# Substitutions in a minibinder against a DUF695 domain-containing protein

The target is a DUF695 domain-containing protein from Nocardioidaceae.

Target sequence: MTSLPPVHTQSDLLAVWRQLMEPLGFGGSSVWMLRIQPDRAVVPQVVEIAEVEGPPEPDLTESFAEVLRLLDQDDPGHAYAFLRSRPGTGTADHTDRAWAAFLYDAGRVAGVGVEVVHLATDADVVPLPLDEIGLGRTA

Starting binder sequence: SKRYELRLGGIKLPNVEISEKDGVFILKFSREDAKILFSAIKSALENDDEDSEDIIDAVRSLFNEEFLRRLWLSN

Computed backbone of the complex, before any changes:
């Protein structure tokens, strides 16, 4: 069984996502979740939510936060890593930032640790740090 | 990859597609199935009936590594 390496640094997490997302070239848009144990080993299970072509519904945050709370109750001290994958080669757009903001917000509401969110495109896998997604908010 | 209809105590839950890559299980839900699942979990956590407990146990099984391994190998 091939296992993912442990995640101690941001570079480690990027390497894990690259291993999972390669080969790049996406036919649709998804959001992905990994869990990292307190000892930093990666749980060998990833959840994919497919068909996420538009931004998240505003009322989804509470429902997703409850799921995160349930998982945290069963496995305390886990960290949560999220990624959005989508077709195209362009840098993060409004929808990419909306999904990242939603994921950070759900984690905050649930009270769980969220690792830096990533974006996978046909060109690359890159981080979407919280401070960068806030810069895209206008009006 | 293998598609599974989640059932527990006669309660139908959304479909999940399970596959494996490099020793990692991938649990795939459509956007609509994920929303149904999230709503069911939220409702189950807010209630105290027997169906609520069954829903929570079904979700826990999806995140149980030993259960997934047995399910994958038996099919």
């Amino acid at each position: 069984m091939t296992s993912l390496p442990p995640v101690h640094t941001q570079s480690d997490l990027l390497a894990v996502w690259r291993q999972l997302m390669e080969p790049l070239g996406f036919g649709g848009s998804s959001v992905w979740m990994l869990r990292i144990q307190p000892d930093r080993a990666v749980v060998p299970q990833v959840v994919e939510i497919a068909e996420v072509e538009g931004p998240p519904e505003p009322d989804l945050t509470e429902s997703f936060a409850e799921v995160l709370r349930l998982l945290d109750q069963d496995d305390p001290g886990h960290a949560y890593a999220f990624l959005r994958s989508r077709p195209g080669t362009g840098t993060a757009d409004h929808t990419d930032r909306a999904w990242a903001a939603f994921l950070y917000d759900a984690g905050r509401v649930a009270g769980v640790g969220v690792e830096v969110v990533h974006l996978a495109t046909d060109a690359d896998v890159v981080p979407l740090p919280l401070d960068e997604i806030g810069l895209g908010r206008t009006a | 990859s293998k598609r599974y209809e989640l059932r527990l105590g006669g309660i139908k839950l959304p479909n999940v597609e399970i596959s494996e890559k490099d020793g990692v299980f991938i649990l795939k839900f459509s956007r609509e199935d994920a929303k149904i699942l999230f709503s069911a979990i939220k409702s189950a956590l807010e209630n105290d009936d027997e169906d609520s407990e069954d829903i929570i146990d079904a979700v826990r099984s999806l995140f149980n590594e030993e259960f997934l391994r047995r399910l994958w190998l038996s099919n």

All structures and changes in binding described here are computed, not measured.

## V24S/I56Y

The V24S/I56Y variant is predicted to bind about as well as the parent sequence, here the starting binder, which is retained. On the binder's interface strand, Ser24 keeps target Pro44 but gives up Val24's contacts with Leu4, Leu20 and Gln45, suggesting these are dispensable. In helix 2, Tyr56 meets target Leu70 as isoleucine did.

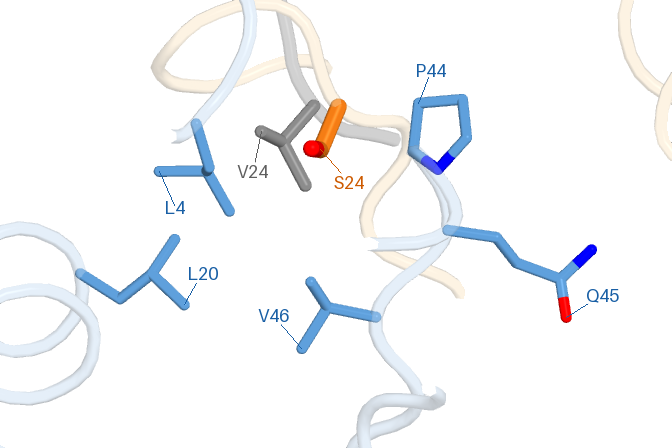
V24S near target Leu4, Leu20, Pro44 and Gln45, with the old side chain gray, the new one orange and target residues blue. The close-ups each come from a single predicted structure, whose polar contacts are dashed; the text goes by what most predictions agree on, which may be fewer bonds.

## K21R/I41L

The binder bearing K21R/I41L is modelled to engage the target about as tightly as the parent sequence, which stays. Arg21 hydrogen-bonds to the target backbone at Gln19 and Leu20, rather than Leu20 and Glu22. Leu41, in helix 1, adds target Leu70 to the existing Val67 contact. Both substitutions conserve side-chain chemistry.

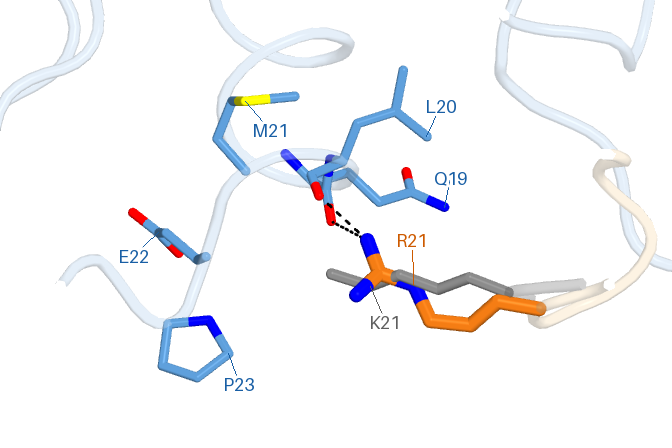
K21R beside target Gln19, Leu20 and Glu22.

## E65P

E65P tightens the predicted hold on the target and is carried forward. Glu65, in binder helix 3, only grazes target Pro44, whereas proline rests against both Val43 and Pro44. A compact nonpolar ring probably suits this hydrophobic loop better than a carboxylate does.

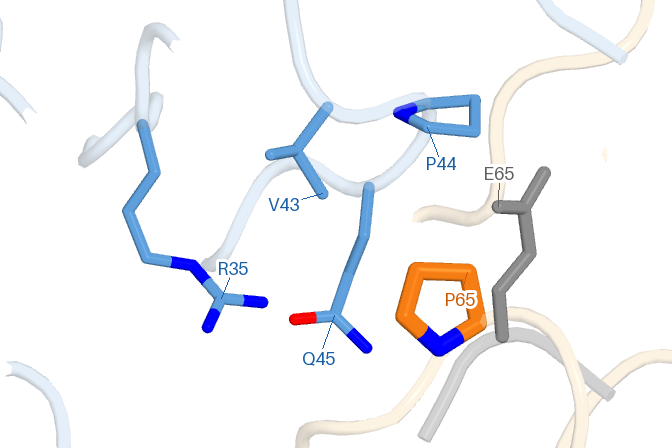
E65P beside target Val43 and Pro44.

## F25V/I26T/F38M

F25V/I26T/F38M produces essentially unaltered predicted binding and is not adopted. Binder Val25 preserves the backbone hydrogen bonds to target Pro44 and Val46, and Thr26 still touches Val46. In helix 1, Met38 keeps target Leu60 and Phe64 and gains Ser63, but loses Ile49 and Val67.

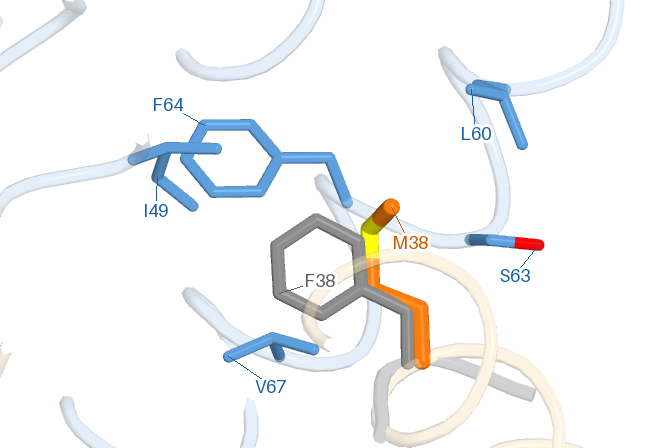
F38M among target Ile49, Leu60, Ser63, Phe64 and Val67.

## I26T/I41T

The I26T/I41T variant is a stronger predicted binder and becomes the parent sequence. The threonines retain the isoleucines' contacts, position 26 with target Val46 and position 41 with Val67. Nearby, binder Phe38 gains target Ser63 and Lys42 gains Glu62. Helix 1 may settle differently, but neither substitution can be credited alone.

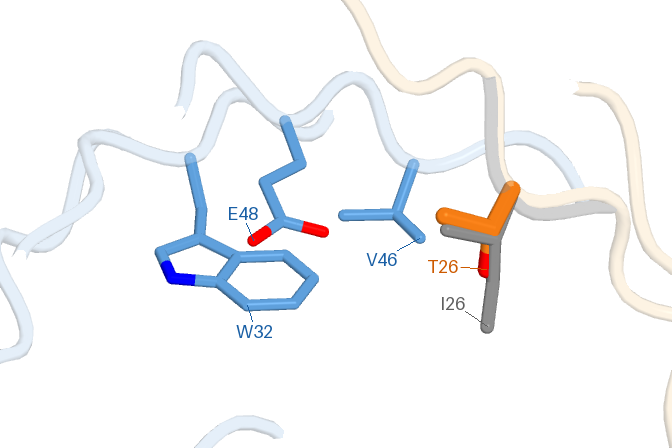
I26T near target Trp32, Val46 and Glu48.

## L27F/R60K/L62G

The binder bearing L27F/R60K/L62G is expected to engage the target less tightly and is set aside. Phe27 maintains the strand pairing but loses leucine's contacts with target Gln45 and Val47. In helix 2, Lys60 lacks arginine's salt bridge to target Asp74, while Gly62 keeps the backbone hydrogen bond to Gln45. Either loss could contribute, as could glycine's flexibility.

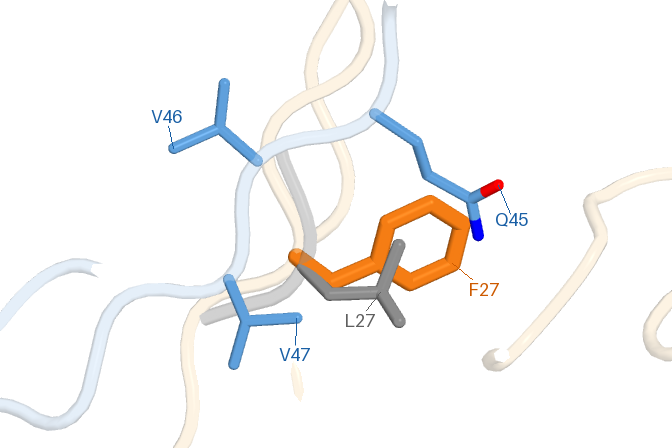
L27F beside target Gln45, Val46 and Val47.

## T41R/L68E

T41R/L68E leaves the predicted hold much looser and is dropped. Binder Arg41 lies against target Glu66 instead of Val67, and neighboring Lys42 loses Glu62 and Ser63. In helix 3, Glu68 replaces leucine's packing against target Gln45 with a hydrogen bond. The new charges apparently compensate poorly for the lost packing.

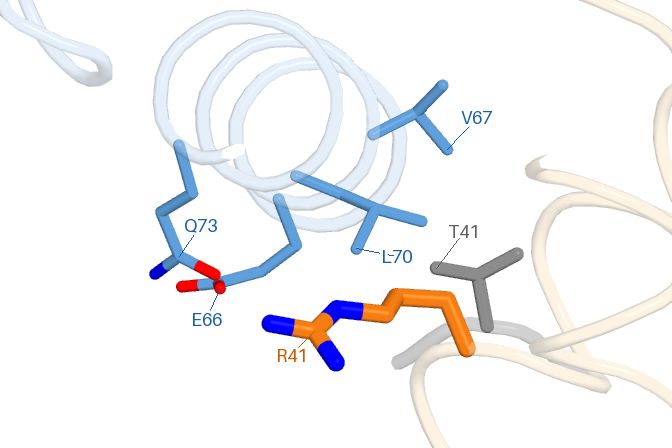
T41R near target Glu66, Val67 and Leu70.

## L45F/F63E

L45F/F63E yields much weaker predicted binding and is discarded. Phe45, in binder helix 1, adds target Leu70 to its Glu66 contact. Glu63, in helix 2, loses phenylalanine's contact with target Val47 and brings a negative charge close to Asp74. Repulsion and lost hydrophobic cover make F63E the likelier cause.

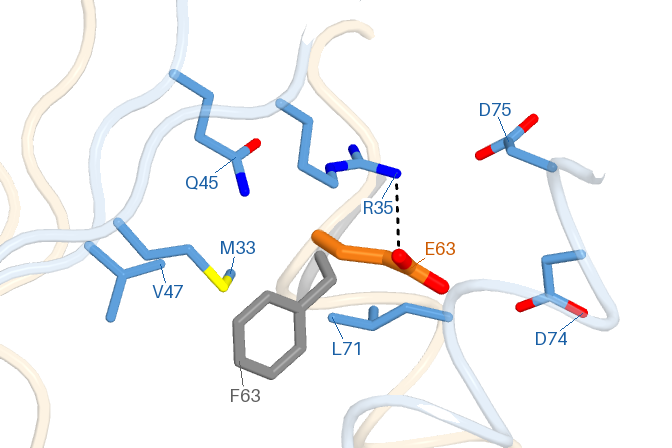
F63E among target Arg35, Val47, Leu71 and Asp74.

## A34G/T41M/L62Y

The A34G/T41M/L62Y variant is predicted to be a far weaker binder, so the parent sequence stands. Gly34 removes the methyl group touching target Ile49 and may destabilize helix 1. Met41 reaches target Leu70 as well as Val67, and Tyr62 keeps the backbone bond to Gln45. The individual contributions are unresolved.

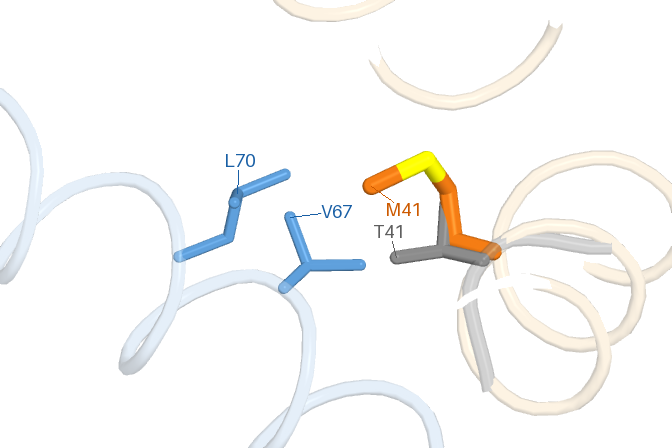
T41M beside target Val67 and Leu70.

## L27I/W72Y

The binder bearing L27I/W72Y is computed to engage the target more tightly and becomes the parent sequence. Ile27 keeps the strand pairing and target Val47 but releases Gln45, while binder Phe63 gains target Met33 and Val67. Position 72, in helix 3, has no steady contact before or after. Isoleucine's preference for strands may help, although its effect is not isolated.

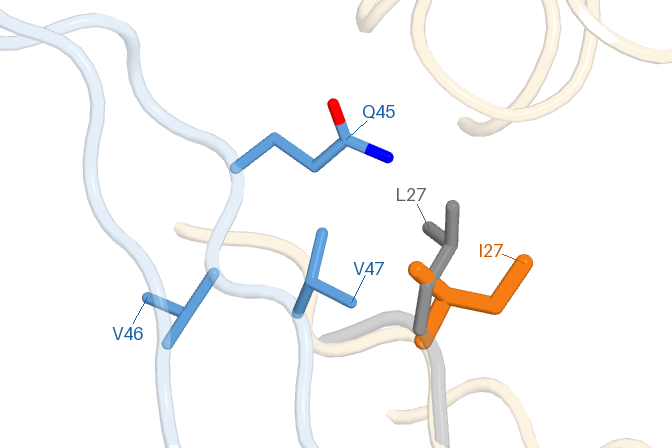
L27I beside target Gln45, Val46 and Val47.

## F29R

F29R greatly loosens the predicted hold and is not kept. Arg29 preserves the strand's backbone hydrogen bonds to target Glu48 and Ala50, but both it and binder Ile27 lose contact with Val47. Backbone pairing thus seems insufficient without a hydrophobic side chain covering this valine.

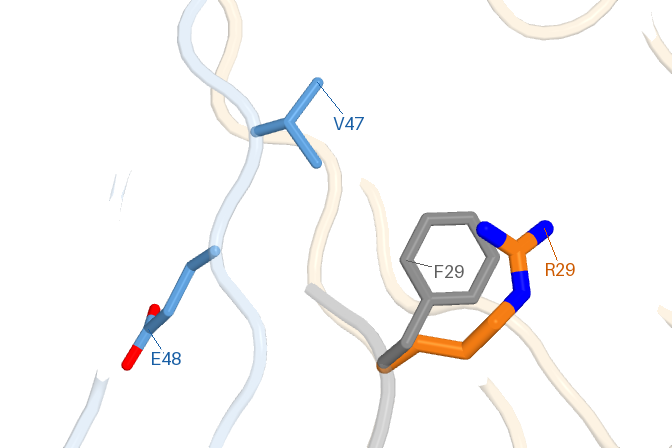
F29R beside target Val47 and Glu48.

## F38K

F38K produces weaker predicted binding and is set aside. Binder Phe38 lies against target Ile49, Leu60, Ser63, Phe64 and Val67, whereas lysine merely brushes Glu57, Leu60 and Ser63. Binder Arg31 also loses its salt bridge to target Glu57. A charged side chain appears ill suited to this largely hydrophobic patch.

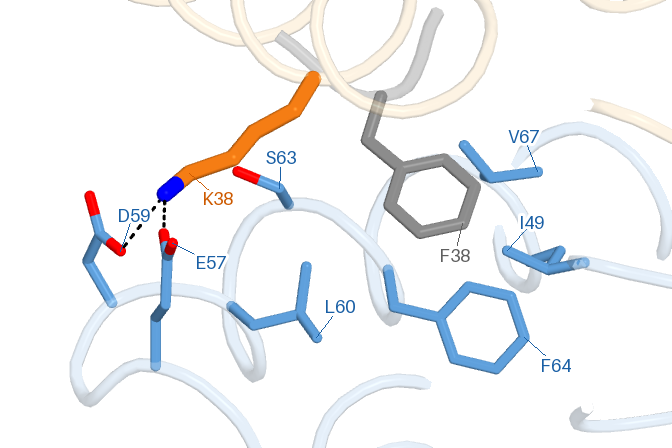
F38K among target Ile49, Glu57, Leu60, Ser63, Phe64 and Val67.

## I27T

The I27T variant is an equivalent binder in the predictions and is not adopted. Thr27 keeps the strand pairing and exchanges packing against target Val47 for a hydrogen bond to Gln45. The new bond may offset the lost contact.

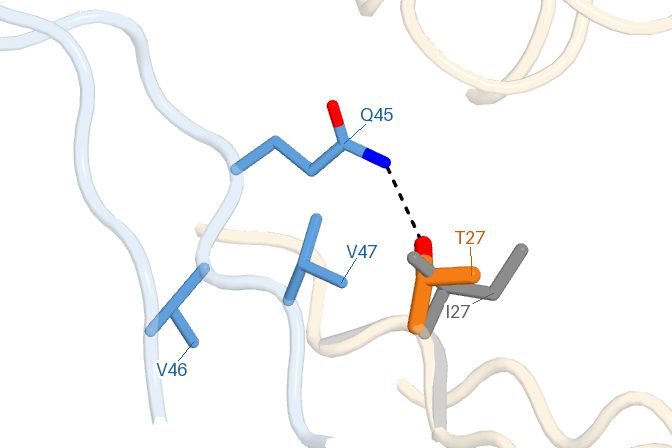
I27T beside target Gln45, Val46 and Val47.

## V24K/T41W

The binder bearing V24K/T41W is predicted to engage the target far less tightly and is dropped. Lys24 keeps target Leu4 and trades Pro44 for Leu20. Trp41 spans target Val67 and Leu70, while binder Phe38 loses Ile49 and Ser63. The bulky indole may displace helix 1, though the lysine could also contribute.

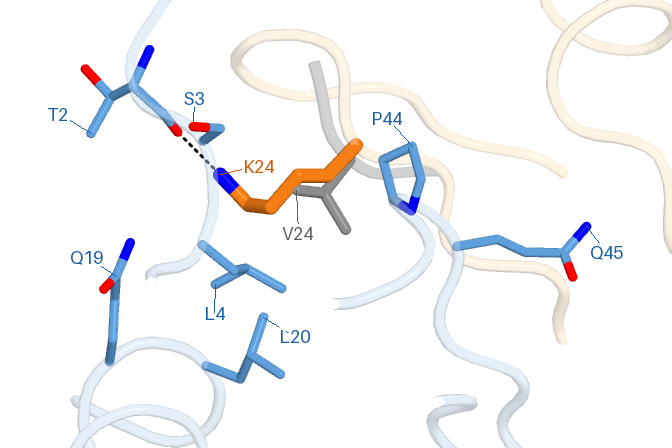
V24K near target Leu4, Leu20 and Pro44.

## Y4F/I11L/F25V

Y4F/I11L/F25V makes the predicted hold tighter and is carried forward. Binder positions 4 and 11, in strands 1 and 3, make no steady target contact in either form. Val25 retains the backbone bonds to target Pro44 and Val46, and binder Thr26 regains Val46. These contacts do not readily explain the gain.

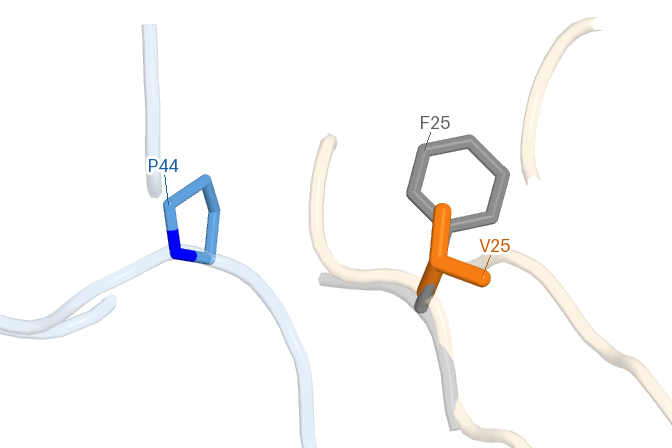
F25V beside target Pro44.

## T26I/I27T/T41V

T26I/I27T/T41V gives weaker predicted binding and is discarded. Ile26 still touches target Val46, and Thr27 again swaps Val47 for a bond to Gln45. Val41 adds target Glu66 to Val67, while binder Lys42 loses Glu62 and Glu66. Because I27T alone was neutral, losing the threonines at 26 and 41 is the likelier cause.

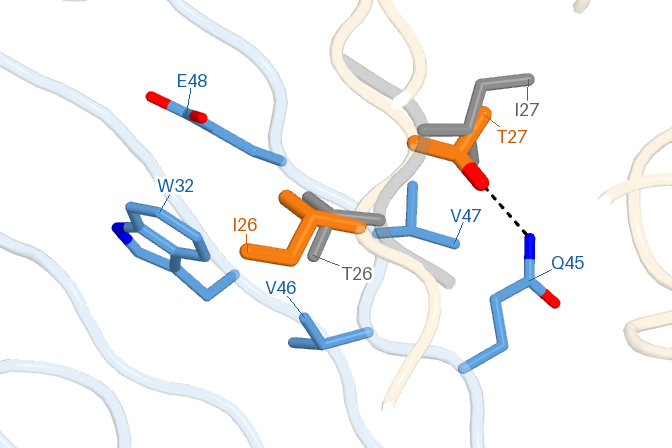
I27T and T26I near target Gln45, Val46, Val47 and Glu48.

## F63N/P65Q

The F63N/P65Q variant is a much weaker predicted binder and is not kept. Asn63 hydrogen-bonds to target Arg35 and the Leu71 backbone but abandons Met33, Val47 and Val67. Gln65 keeps target Gln45 and loses Pro44. The polar bonds probably cannot replace the hydrophobic packing of the two rings.

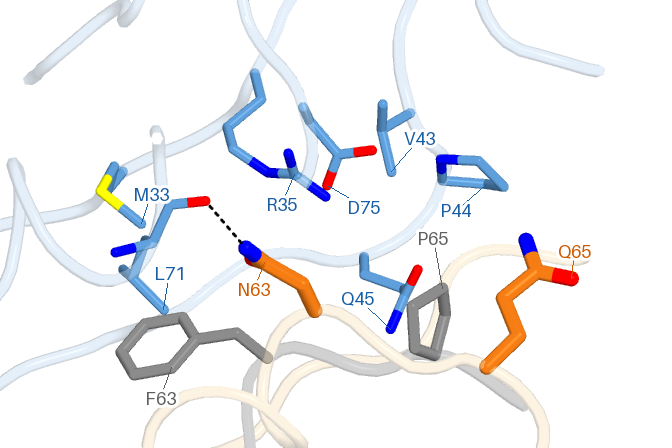
F63N and P65Q near target Met33, Arg35, Pro44, Gln45 and Leu71.

## S30N/L45H/I56F

The binder bearing S30N/L45H/I56F is expected to engage the target about as tightly as the parent sequence, which stays. At the end of the interface strand, Asn30 rests against target Glu51, which serine only skims. His45 and Phe56 retain target Glu66 and Leu70, respectively, suggesting tolerant positions.

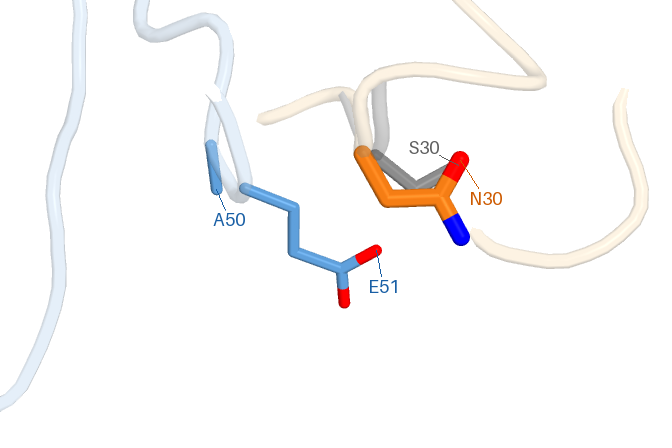
S30N beside target Ala50 and Glu51.

## K28Y/F38L

K28Y/F38L leaves the predicted hold looser and is not adopted. On the interface strand, Tyr28 touches target Glu48 and Ala50 as lysine does, but without a positive charge beside the glutamate. Leu38 exchanges target Ile49 for Val67, and binder Lys42 loses Glu62 and Glu66. Either substitution may be responsible.

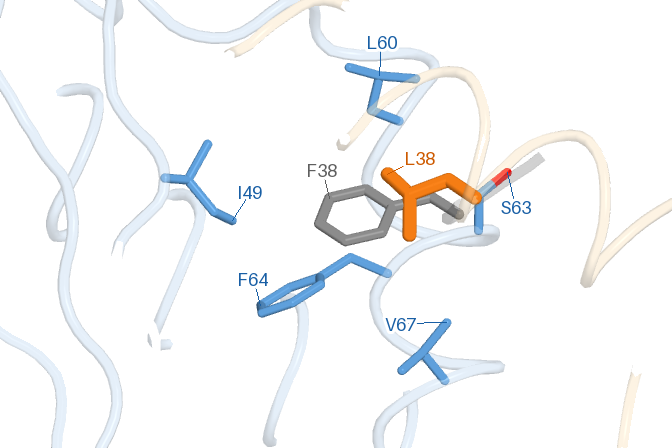
F38L among target Ile49, Ser63, Phe64 and Val67.

## Final design and target preferences

The best design carries Y4F/I11L/F25V/I26T/L27I/I41T/E65P/W72Y. It is predicted to bind far better than the starting binder, with a confidently modelled interface.

Final binder sequence: SKRFELRLGGLKLPNVEISEKDGVVTIKFSREDAKILFSATKSALENDDEDSEDIIDAVRSLFNPEFLRRLYLSN

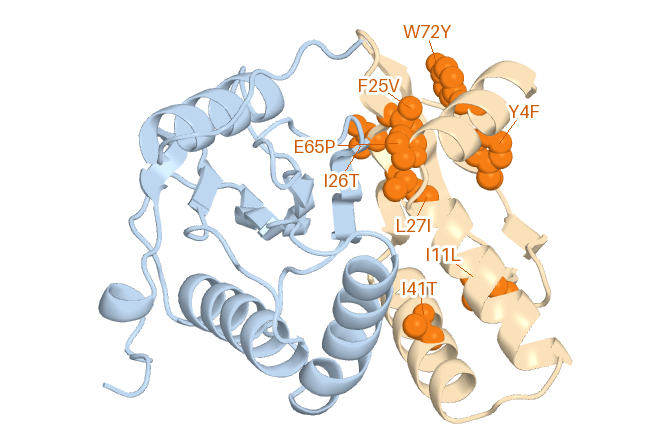
The final complex, with the target pale blue, the binder pale orange and side chains that differ from the start as orange spheres.

The predictions favor a binder strand that pairs, through positions 25, 27 and 29, with the target backbone from Pro44 to Ala50, backed by hydrophobic side chains. Phenylalanine is favored at binder position 29 over target Val47, at 38 against Ile49 and Phe64, and at 63 among Met33, Val47, Val67 and Leu71. Proline suits position 65 beside target Pro44, and isoleucine or threonine suits 27. Threonines at 26 and 41 are favored as a pair. The best model also retains binder Ala34 against target Ile49, and salt bridges from Arg31 and Lys35 to Glu57 and from Arg60 to Asp74.

The predictions disfavor charge at binder positions 29 and 38. Polar residues at 63, particularly an acid near target Asp74, and arginine, methionine or tryptophan at 41 also appear best avoided, although these were tested only alongside other substitutions.